Changing a minibinder against an archaeal ACT domain-containing protein

The target is an ACT domain-containing protein from Archaea, possibly a single domain of it: MKEFKVFVADRPGELARVTETLANNAVNIRAIASESKHEASFLRIVTSDVATTEKALKTAGLKYETNDILTLELMDRPGELSKVAKRLSRAGINVQSLYLLGSKNGRTEIAMVVDNPEKAQVTLK

The starting design is a 70-residue minibinder: SQTLHLHFNMDGYSDEEIAALLEYLRRQGEELAEIFARQKGADVTPEVYPWRDDNGRRYIVIRFVFEERS

The two are predicted to dock like this:
Amino acid sequence: MKEFKVFVADRPGELARVTETLANNAVNIRAIASESKHEASFLRIVTSDVATTEKALKTAGLKYETNDILTLELMDRPGELSKVAKRLSRAGINVQSLYLLGSKNGRTEIAMVVDNPEKAQVTLK
Amino acid sequence: SQTLHLHFNMDGYSDEEIAALLEYLRRQGEELAEIFARQKGADVTPEVYPWRDDNGRRYIVIRFVFEERS
Repeated sequence: MKEFKVFVADRPGELARVTETLANNAVNIRAIASESKHEASFLRIVTSDVATTEKALKTAGLKYETNDILTLELMDRPGELSKVAKRLSRAGINVQSLYLLGSKNGRTEIAMVVDNPEKAQVTLK
Repeated sequence: SQTLHLHFNMDGYSDEEIAALLEYLRRQGEELAEIFARQKGADVTPEVYPWRDDNGRRYIVIRFVFEERS
């Protein structure tokens, strides 16, 4: 599972265009974020099938970067996410992006990109 | 200013499930906004709403607006 930071034009319809491209290549999208910063626009897309995703993006002529994903399962209770964030902060780890992958039956699956994933894995054991 | 939109695809969810997810995601959006504000040193405002893309796919969106602190 990886995050794909896909570079897009800052105009309407880019999310629909990119997600349709991935769907046409049978890529299951686990999470999407769209981000505008300064003069740049990005889609951040989380998928499990990394090889198929890369092939689809390259074939569509889309430029992208990849980041490793850490996943956690949390109980759906107030403060559970805050506890994780505090542990990471105390270890000097910044959360670069965070996603809700799914929520069902009182359990929430979280995906995150951090600046030190090896240290985060040890910290969150 | 900077914006971030998290999109949650609603394929396979009933209307009743989508309504429940909106309330759940409002709570999660507030918690995420506090985390982002702390990490980035910014004021962060969340908003949660249902949305359809140009292909008619249904989503719930959490929009964060980041405003720099002096």

Every structure and binding outcome here is computed, and none comes from a measurement.

The first variant changes Glu31 to Asp in the binder's helix. The starting design has no reliable placement on the target, so there are no contacts to assign to Glu31. The change leaves the predicted stability of the complex about the same. Shortening the acidic side chain does not settle the binder into place, and the starting sequence remains the working design.

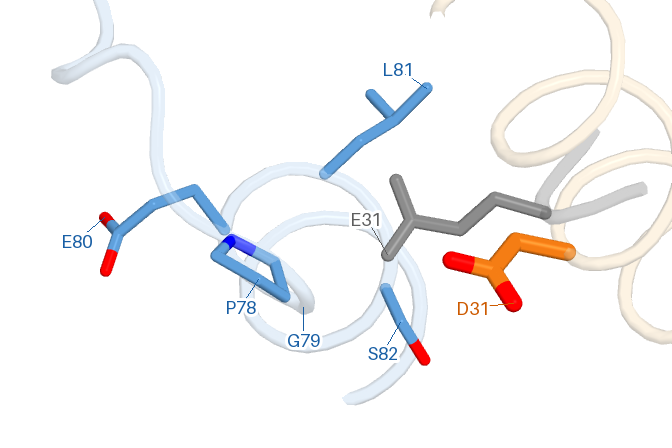
Binder Glu31 to Asp near target Gly79, Leu81 and Ser82, with the old side chain gray, the new one orange and target residues blue. The close-ups each come from a single predicted structure, whose polar contacts are dashed; a bond that most other predictions lack is treated as absent in the text.

His7 sits in the binder's first strand, also without known partners. If we change it to Ile, the prediction is looser binding. This variant cannot be placed reliably either, so no contact explains the loss of ground when a branched side chain replaces the ring.

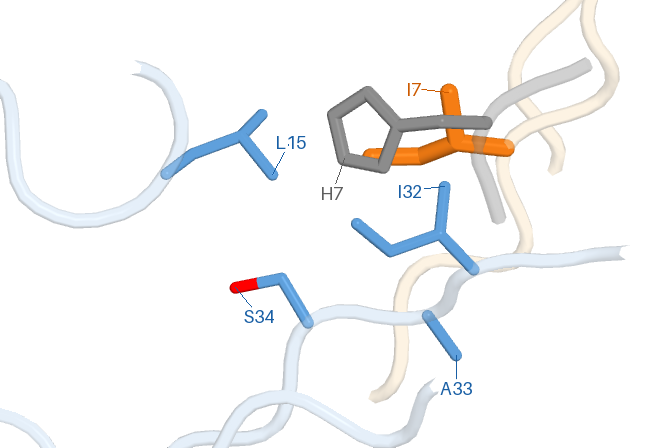
Binder His7 to Ile, with target Leu15, Ile32, Ala33 and Ser34.

Next, Asn55 goes to Lys in a binder loop whose contacts are undefined. Against the target, this variant is predicted to perform worse than the working design. It adds length and positive charge, but with the docking still uncertain, the cause is unclear.

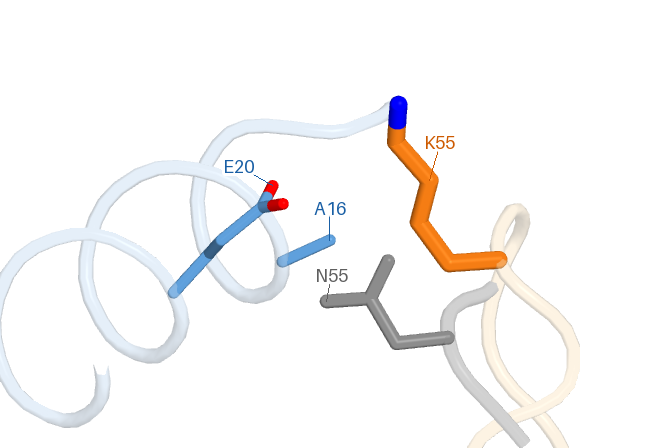
Binder Asn55 to Lys, with target Ala16 and Glu20.

Tyr24 to Thr replaces an aromatic residue in the binder's helix, again with no established partner. Predicted affinity is roughly maintained. With neither version docked convincingly, this says little about what the ring could do in a formed interface.

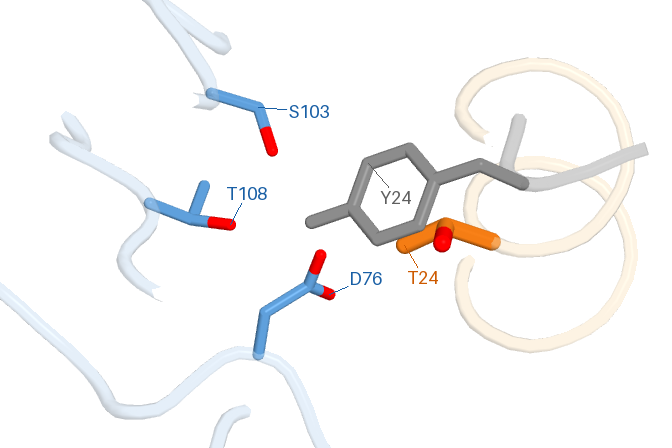
Binder Tyr24 to Thr, with target Asp76, Ser103 and Thr108.

Leu6 to Val shortens a hydrophobic residue in the binder's first strand, where contacts are still unassigned. Computed against the working design, the outcome is negative for binding. There is no dependable complex to explain why, and the starting sequence is kept.

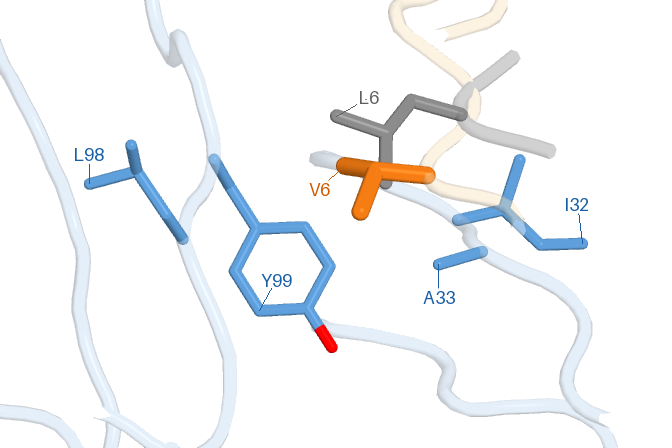
Binder Leu6 to Val, with target Ile32, Ala33, Leu98 and Tyr99.

The next variant combines Thr3 to Ile and His5 to Asn in the binder's first strand with Arg38 to Glu in its helix. None of the old residues has a known partner. Together, the changes are predicted to stabilize the complex greatly, and this becomes the working design.

The binder now has a defined position. Ile3 and Asn5 form backbone hydrogen bonds with the backbones of the target's Ser36 and Ser34, respectively, as paired strands do in a sheet. Asn5 makes a further hydrogen bond to Ser34, while Glu38 has no consistent partner. Ile suits a strand and Asn suits a small polar neighbor, which may favor the pairing, but no single change can be credited.

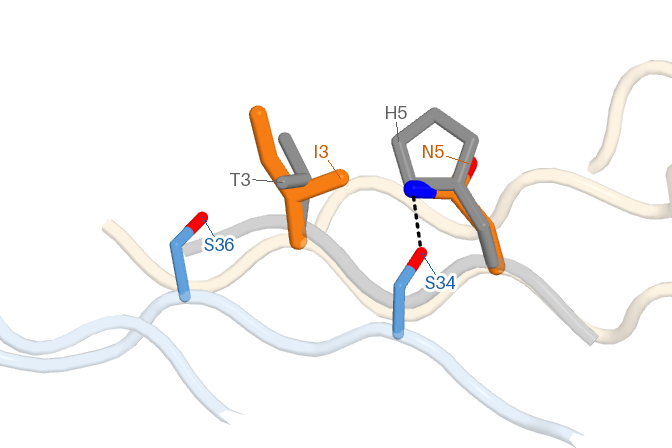
Binder His5 to Asn and Thr3 to Ile, with target Ser34 and Ser36.

Phe36, in the binder's helix, only grazes the target's Leu98. If we change it to Met, we see much looser predicted binding, and the defined placement is lost. So light a contact hardly explains this. The ring may instead support the binder's own core.

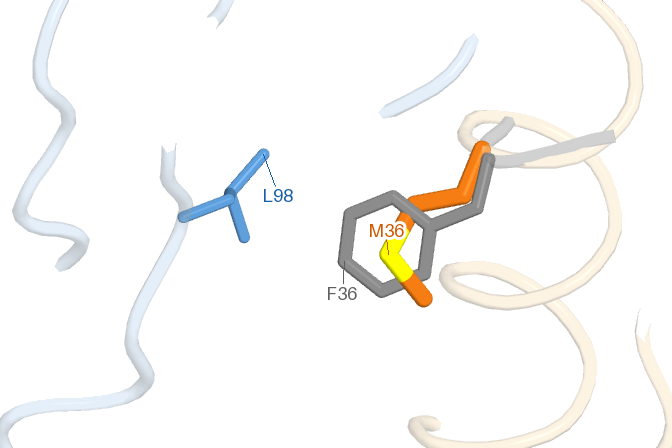
Binder Phe36 to Met, with target Leu98.

Asn5 to Tyr changes the binder residue that pairs with and hydrogen-bonds to the target's Ser34. This variant is predicted to perform far worse than the working design, and it no longer docks reliably. A bulky ring probably fits poorly where the compact amide reaches the serine.

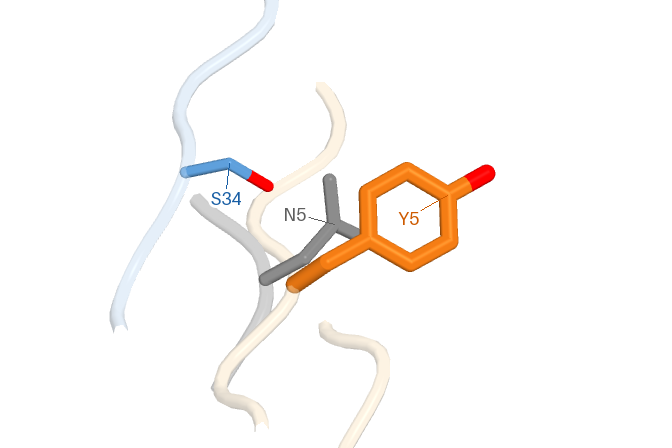
Binder Asn5 to Tyr, with target Ser34.

Ser1 to Ala, Glu31 to Ile and Arg57 to Lys come together. The binder's Ser1 brushes target Ser36, Lys37 and His38, its Glu31 hydrogen-bonds to the backbone of target Gly79, and its Arg57, in the third strand, hydrogen-bonds to target Thr19. Predicted affinity decreases. Ala1 brushes only Ser36, Ile31 rests against the target's Leu81, and Lys57 has no lasting contact. The new hydrophobic contact may not repay the lost hydrogen bonds, though the changes cannot be separated.

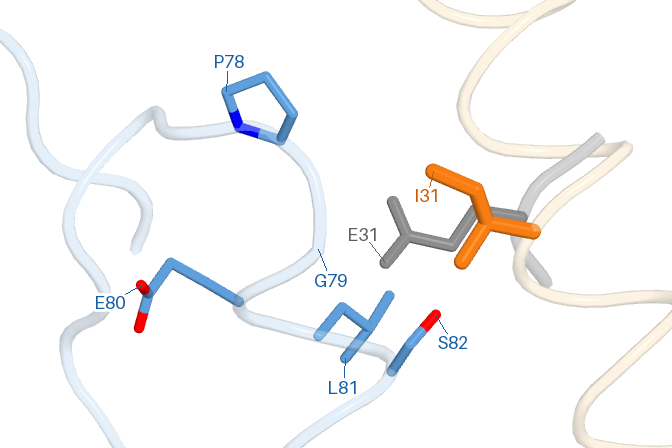
Binder Glu31 to Ile, with target Pro78, Gly79, Glu80, Leu81 and Ser82.

Now His7 goes to Asp. In the working design, this histidine lies against the target's Leu15, Ile32 and Ala33, pairs its backbone with Ile32 and hydrogen-bonds to Ser34. The computed outcome is strongly negative for binding, with no trustworthy placement left. A short, charged side chain probably covers this largely hydrophobic patch poorly and is costly to bury.

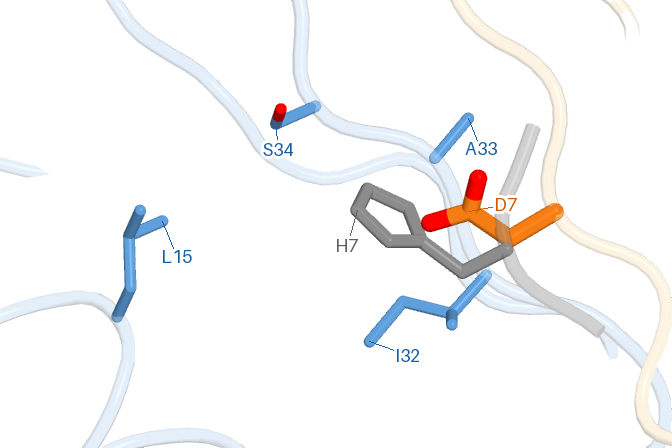
Binder His7 to Asp, with target Leu15, Ile32, Ala33 and Ser34.

Another variant joins Gln2 to Phe, Glu31 to Gln and Asp54 to Ile. The binder's Gln2, in the first strand, hydrogen-bonds to target Glu35 and leans on Lys37. Glu31 bonds to the target's Gly79 backbone, while loop residue Asp54 sits against the target's Gly13 and bonds to its backbone. The combination is predicted to destabilize the complex severely, and the docking becomes uncertain. Phe and Ile side chains cannot hydrogen-bond, and Gln lacks the charge of Glu, so any of these changes could contribute.

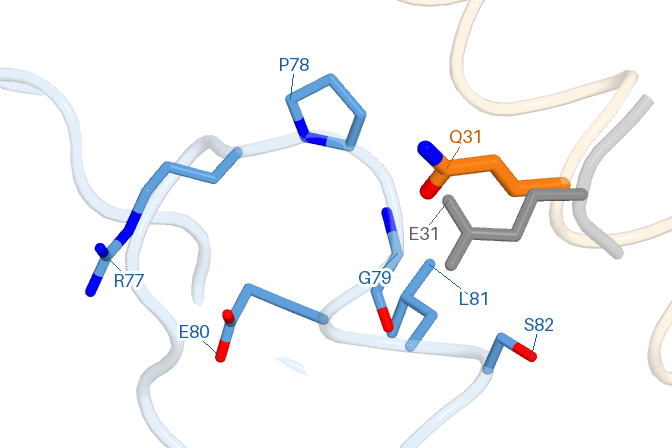
Binder Glu31 to Gln, with target residues Arg77 through Ser82.

Lys40, in the binder's helix, makes only glancing contact with the target's Val95 and Gln96. If we introduce Phe here, the model gives much looser binding and no settled position. The contacts do not account for this, though a rigid hydrophobic ring may be awkward at the rim of the interface.

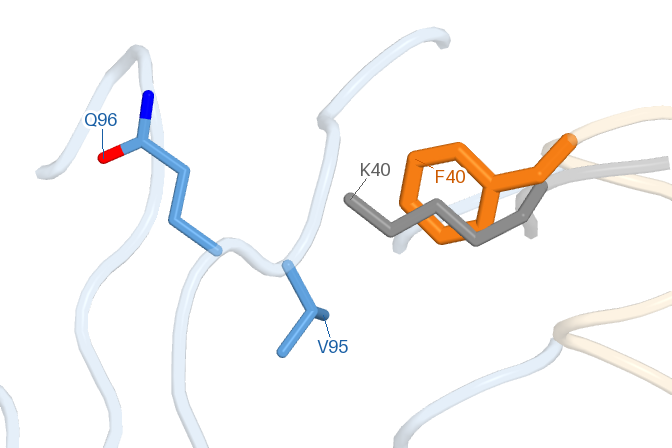
Binder Lys40 to Phe, with target Val95 and Gln96.

His7 to Tyr returns to the binder residue that covers target Leu15, Ile32 and Ala33 and hydrogen-bonds to Ser34. This variant is predicted to perform better than the working design and replaces it. Tyr7 keeps those contacts and the backbone pairing with Ile32, and also presses against Ser34. A larger ring that can still hydrogen-bond probably covers the patch more fully. The gain comes even though the binder's Leu4 loses its packing against target Glu35, and its Gln39 loses its hydrogen bond and close packing with target Val95.

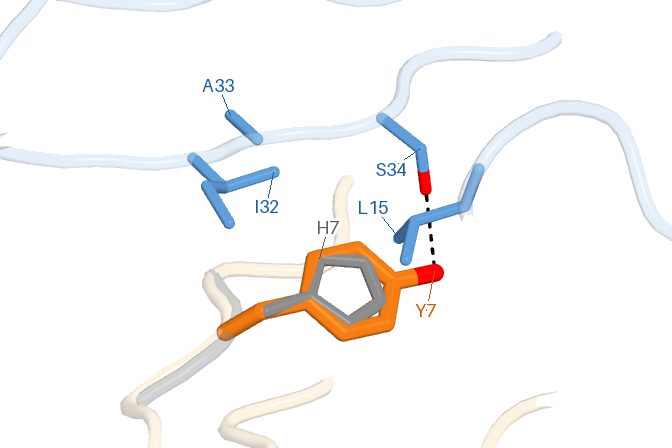
Binder His7 to Tyr, with target Leu15, Ile32, Ala33 and Ser34.

Gln39 to Leu changes a binder helix residue that now only skims the target's Val95. Predicted affinity drops. Leu39 does settle against Val95, so closer contact alone is not enough. One possible reason is that Leu cannot make the hydrogen bond to the Val95 backbone that Gln can.

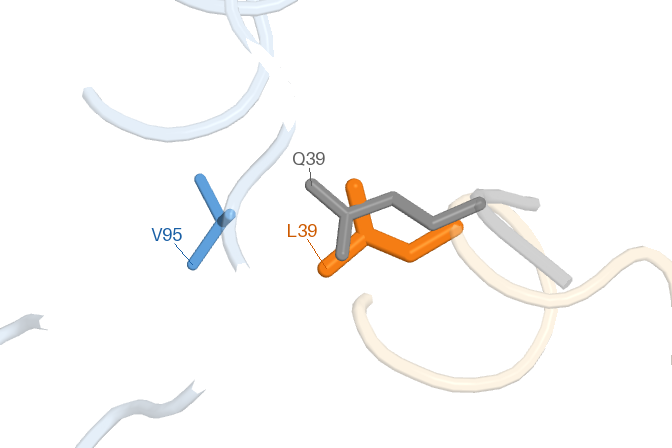
Binder Gln39 to Leu, with target Val95.

Ser1 to Glu alters the binder's N-terminus, which has no persistent contact in the working design. The computed outcome is about flat for binding. Glu1 just brushes the target's Ser36, Lys37 and His38, probably too loosely for its charge to help. Ser1 stays.

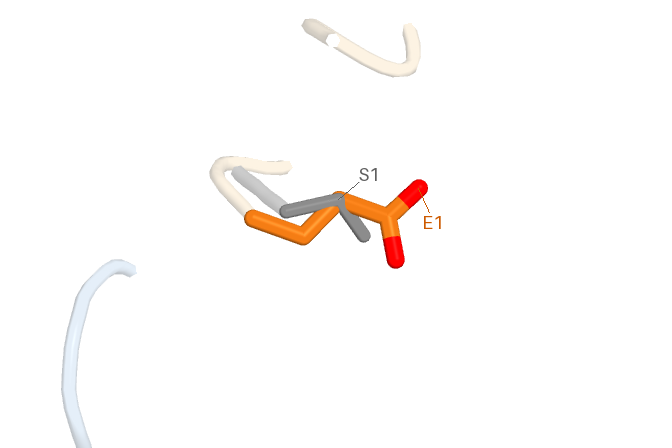
Binder Ser1 to Glu, with no target residue close enough to be drawn.

Tyr7 to Ala removes the binder ring that lies across target Leu15, Ile32, Ala33 and Ser34. This is predicted to destabilize the complex greatly, and the binder loses its defined placement. Ala has the same backbone groups for strand pairing, so the side chain appears essential. That fits the whole series here, in which Tyr beats His, while Ile, Asp and Ala each fall behind the aromatic residue they replace.

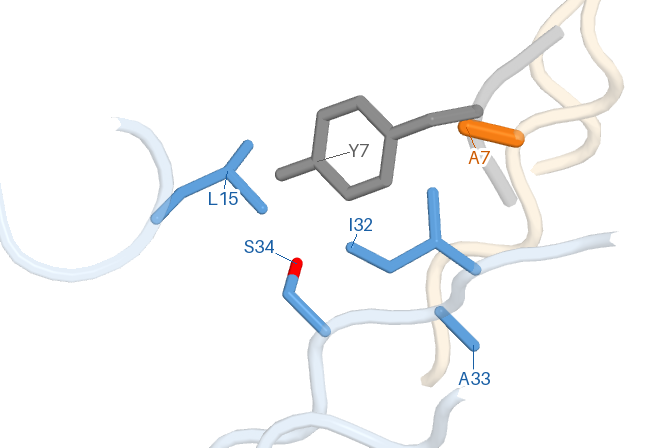
Binder Tyr7 to Ala, with target Leu15, Ile32, Ala33 and Ser34.

Next come Ile3 to Arg, Leu32 to Glu and Gln39 to Glu together. The binder's Ile3 pairs with target Ser36, its helix residue Leu32 nestles against target Leu81, Leu98 and Leu100, and its Gln39 skims target Val95. With these changes, we see far looser predicted binding.

Arg3 keeps the backbone pairing, Glu32 retains only Leu98, and Glu39 grazes the target's Ile93, Asn94 and Val95. The binder also loses the extra hydrogen bond from Asn5 to target Ser34 and the contact of Gln28 with target Leu100. A charge among leucines is a likely cause, but it is not tested alone.

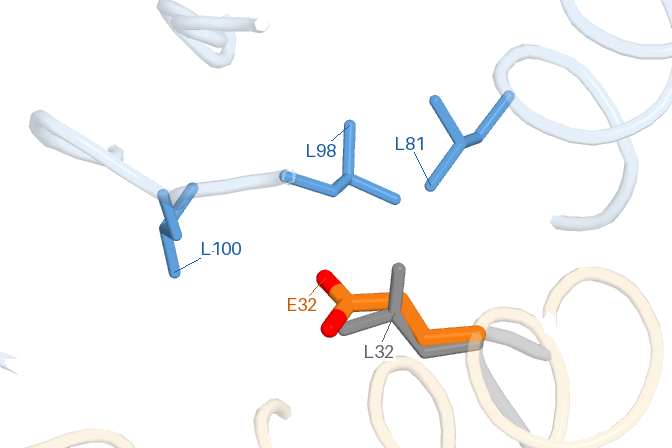
Binder Leu32 to Glu, with target Leu81, Leu98 and Leu100.

Gln2 to His changes the binder residue that hydrogen-bonds to target Glu35 and leans on Lys37. This variant is predicted to outperform the working design and is carried forward. His2 keeps both interactions and adds packing against Glu35. The binder's Leu4 also regains target Glu35, and its Gln39 sits closely on target Val95 again. The imidazole probably offers a flat packing surface while preserving the hydrogen bond.

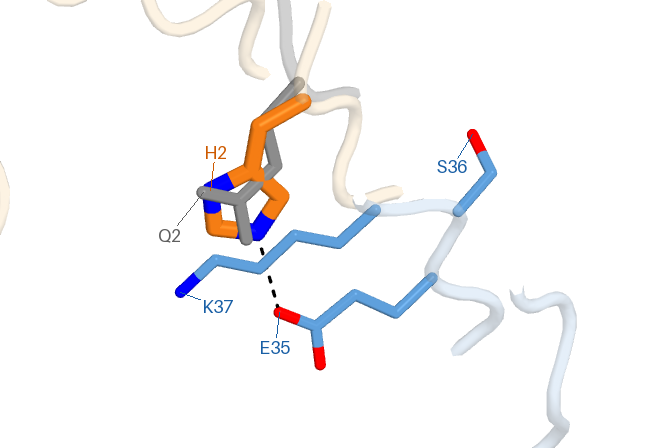
Binder Gln2 to His, with target Glu35, Ser36 and Lys37.

That variant is the best overall, with a confidently modelled interface and far better predicted binding than the start. It carries Gln2 to His, Thr3 to Ile, His5 to Asn, His7 to Tyr and Arg38 to Glu: SHILNLYFNMDGYSDEEIAALLEYLRRQGEELAEIFAEQKGADVTPEVYPWRDDNGRRYIVIRFVFEERS

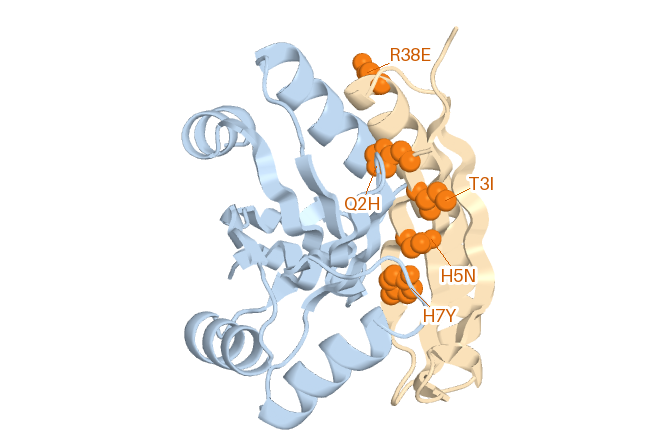
The final complex, with the target pale blue, the binder pale orange and side chains that differ from the start as orange spheres.

For this target, the predictions favor a binder strand that pairs through positions 3, 5 and 7 with the target's Ser36, Ser34 and Ile32. Binder position 7 does best with an aromatic side chain that can hydrogen-bond, especially Tyr. Position 5 suits a compact polar residue such as Asn, and position 2 suits His against the target's Glu35 and Lys37.

On the binder's helix, the models favor hydrophobic Leu32 and Ile35 against the target surface around Leu81. Beside them, binder Glu31 hydrogen-bonds to the target backbone at Gly79, Leu81 and Ser82, and binder Gln39 to the backbone at Val95. Further polar contacts link binder Tyr24 to target Thr108, Asp54 to target Gly13, and Arg57 to target Glu20 through a salt bridge. Apart from Gln39, these roles rest on the final model or on combined changes rather than on isolated tests in a docked design.

The predictions argue against a small or acidic residue at binder position 7, a bulky ring at 5 and probably a charge at 32. They also disfavor trading the polar contacts around the rim for hydrophobic ones, and they warn against assuming that lightly contacting residues such as the binder's Phe36 and Lys40 are free to change.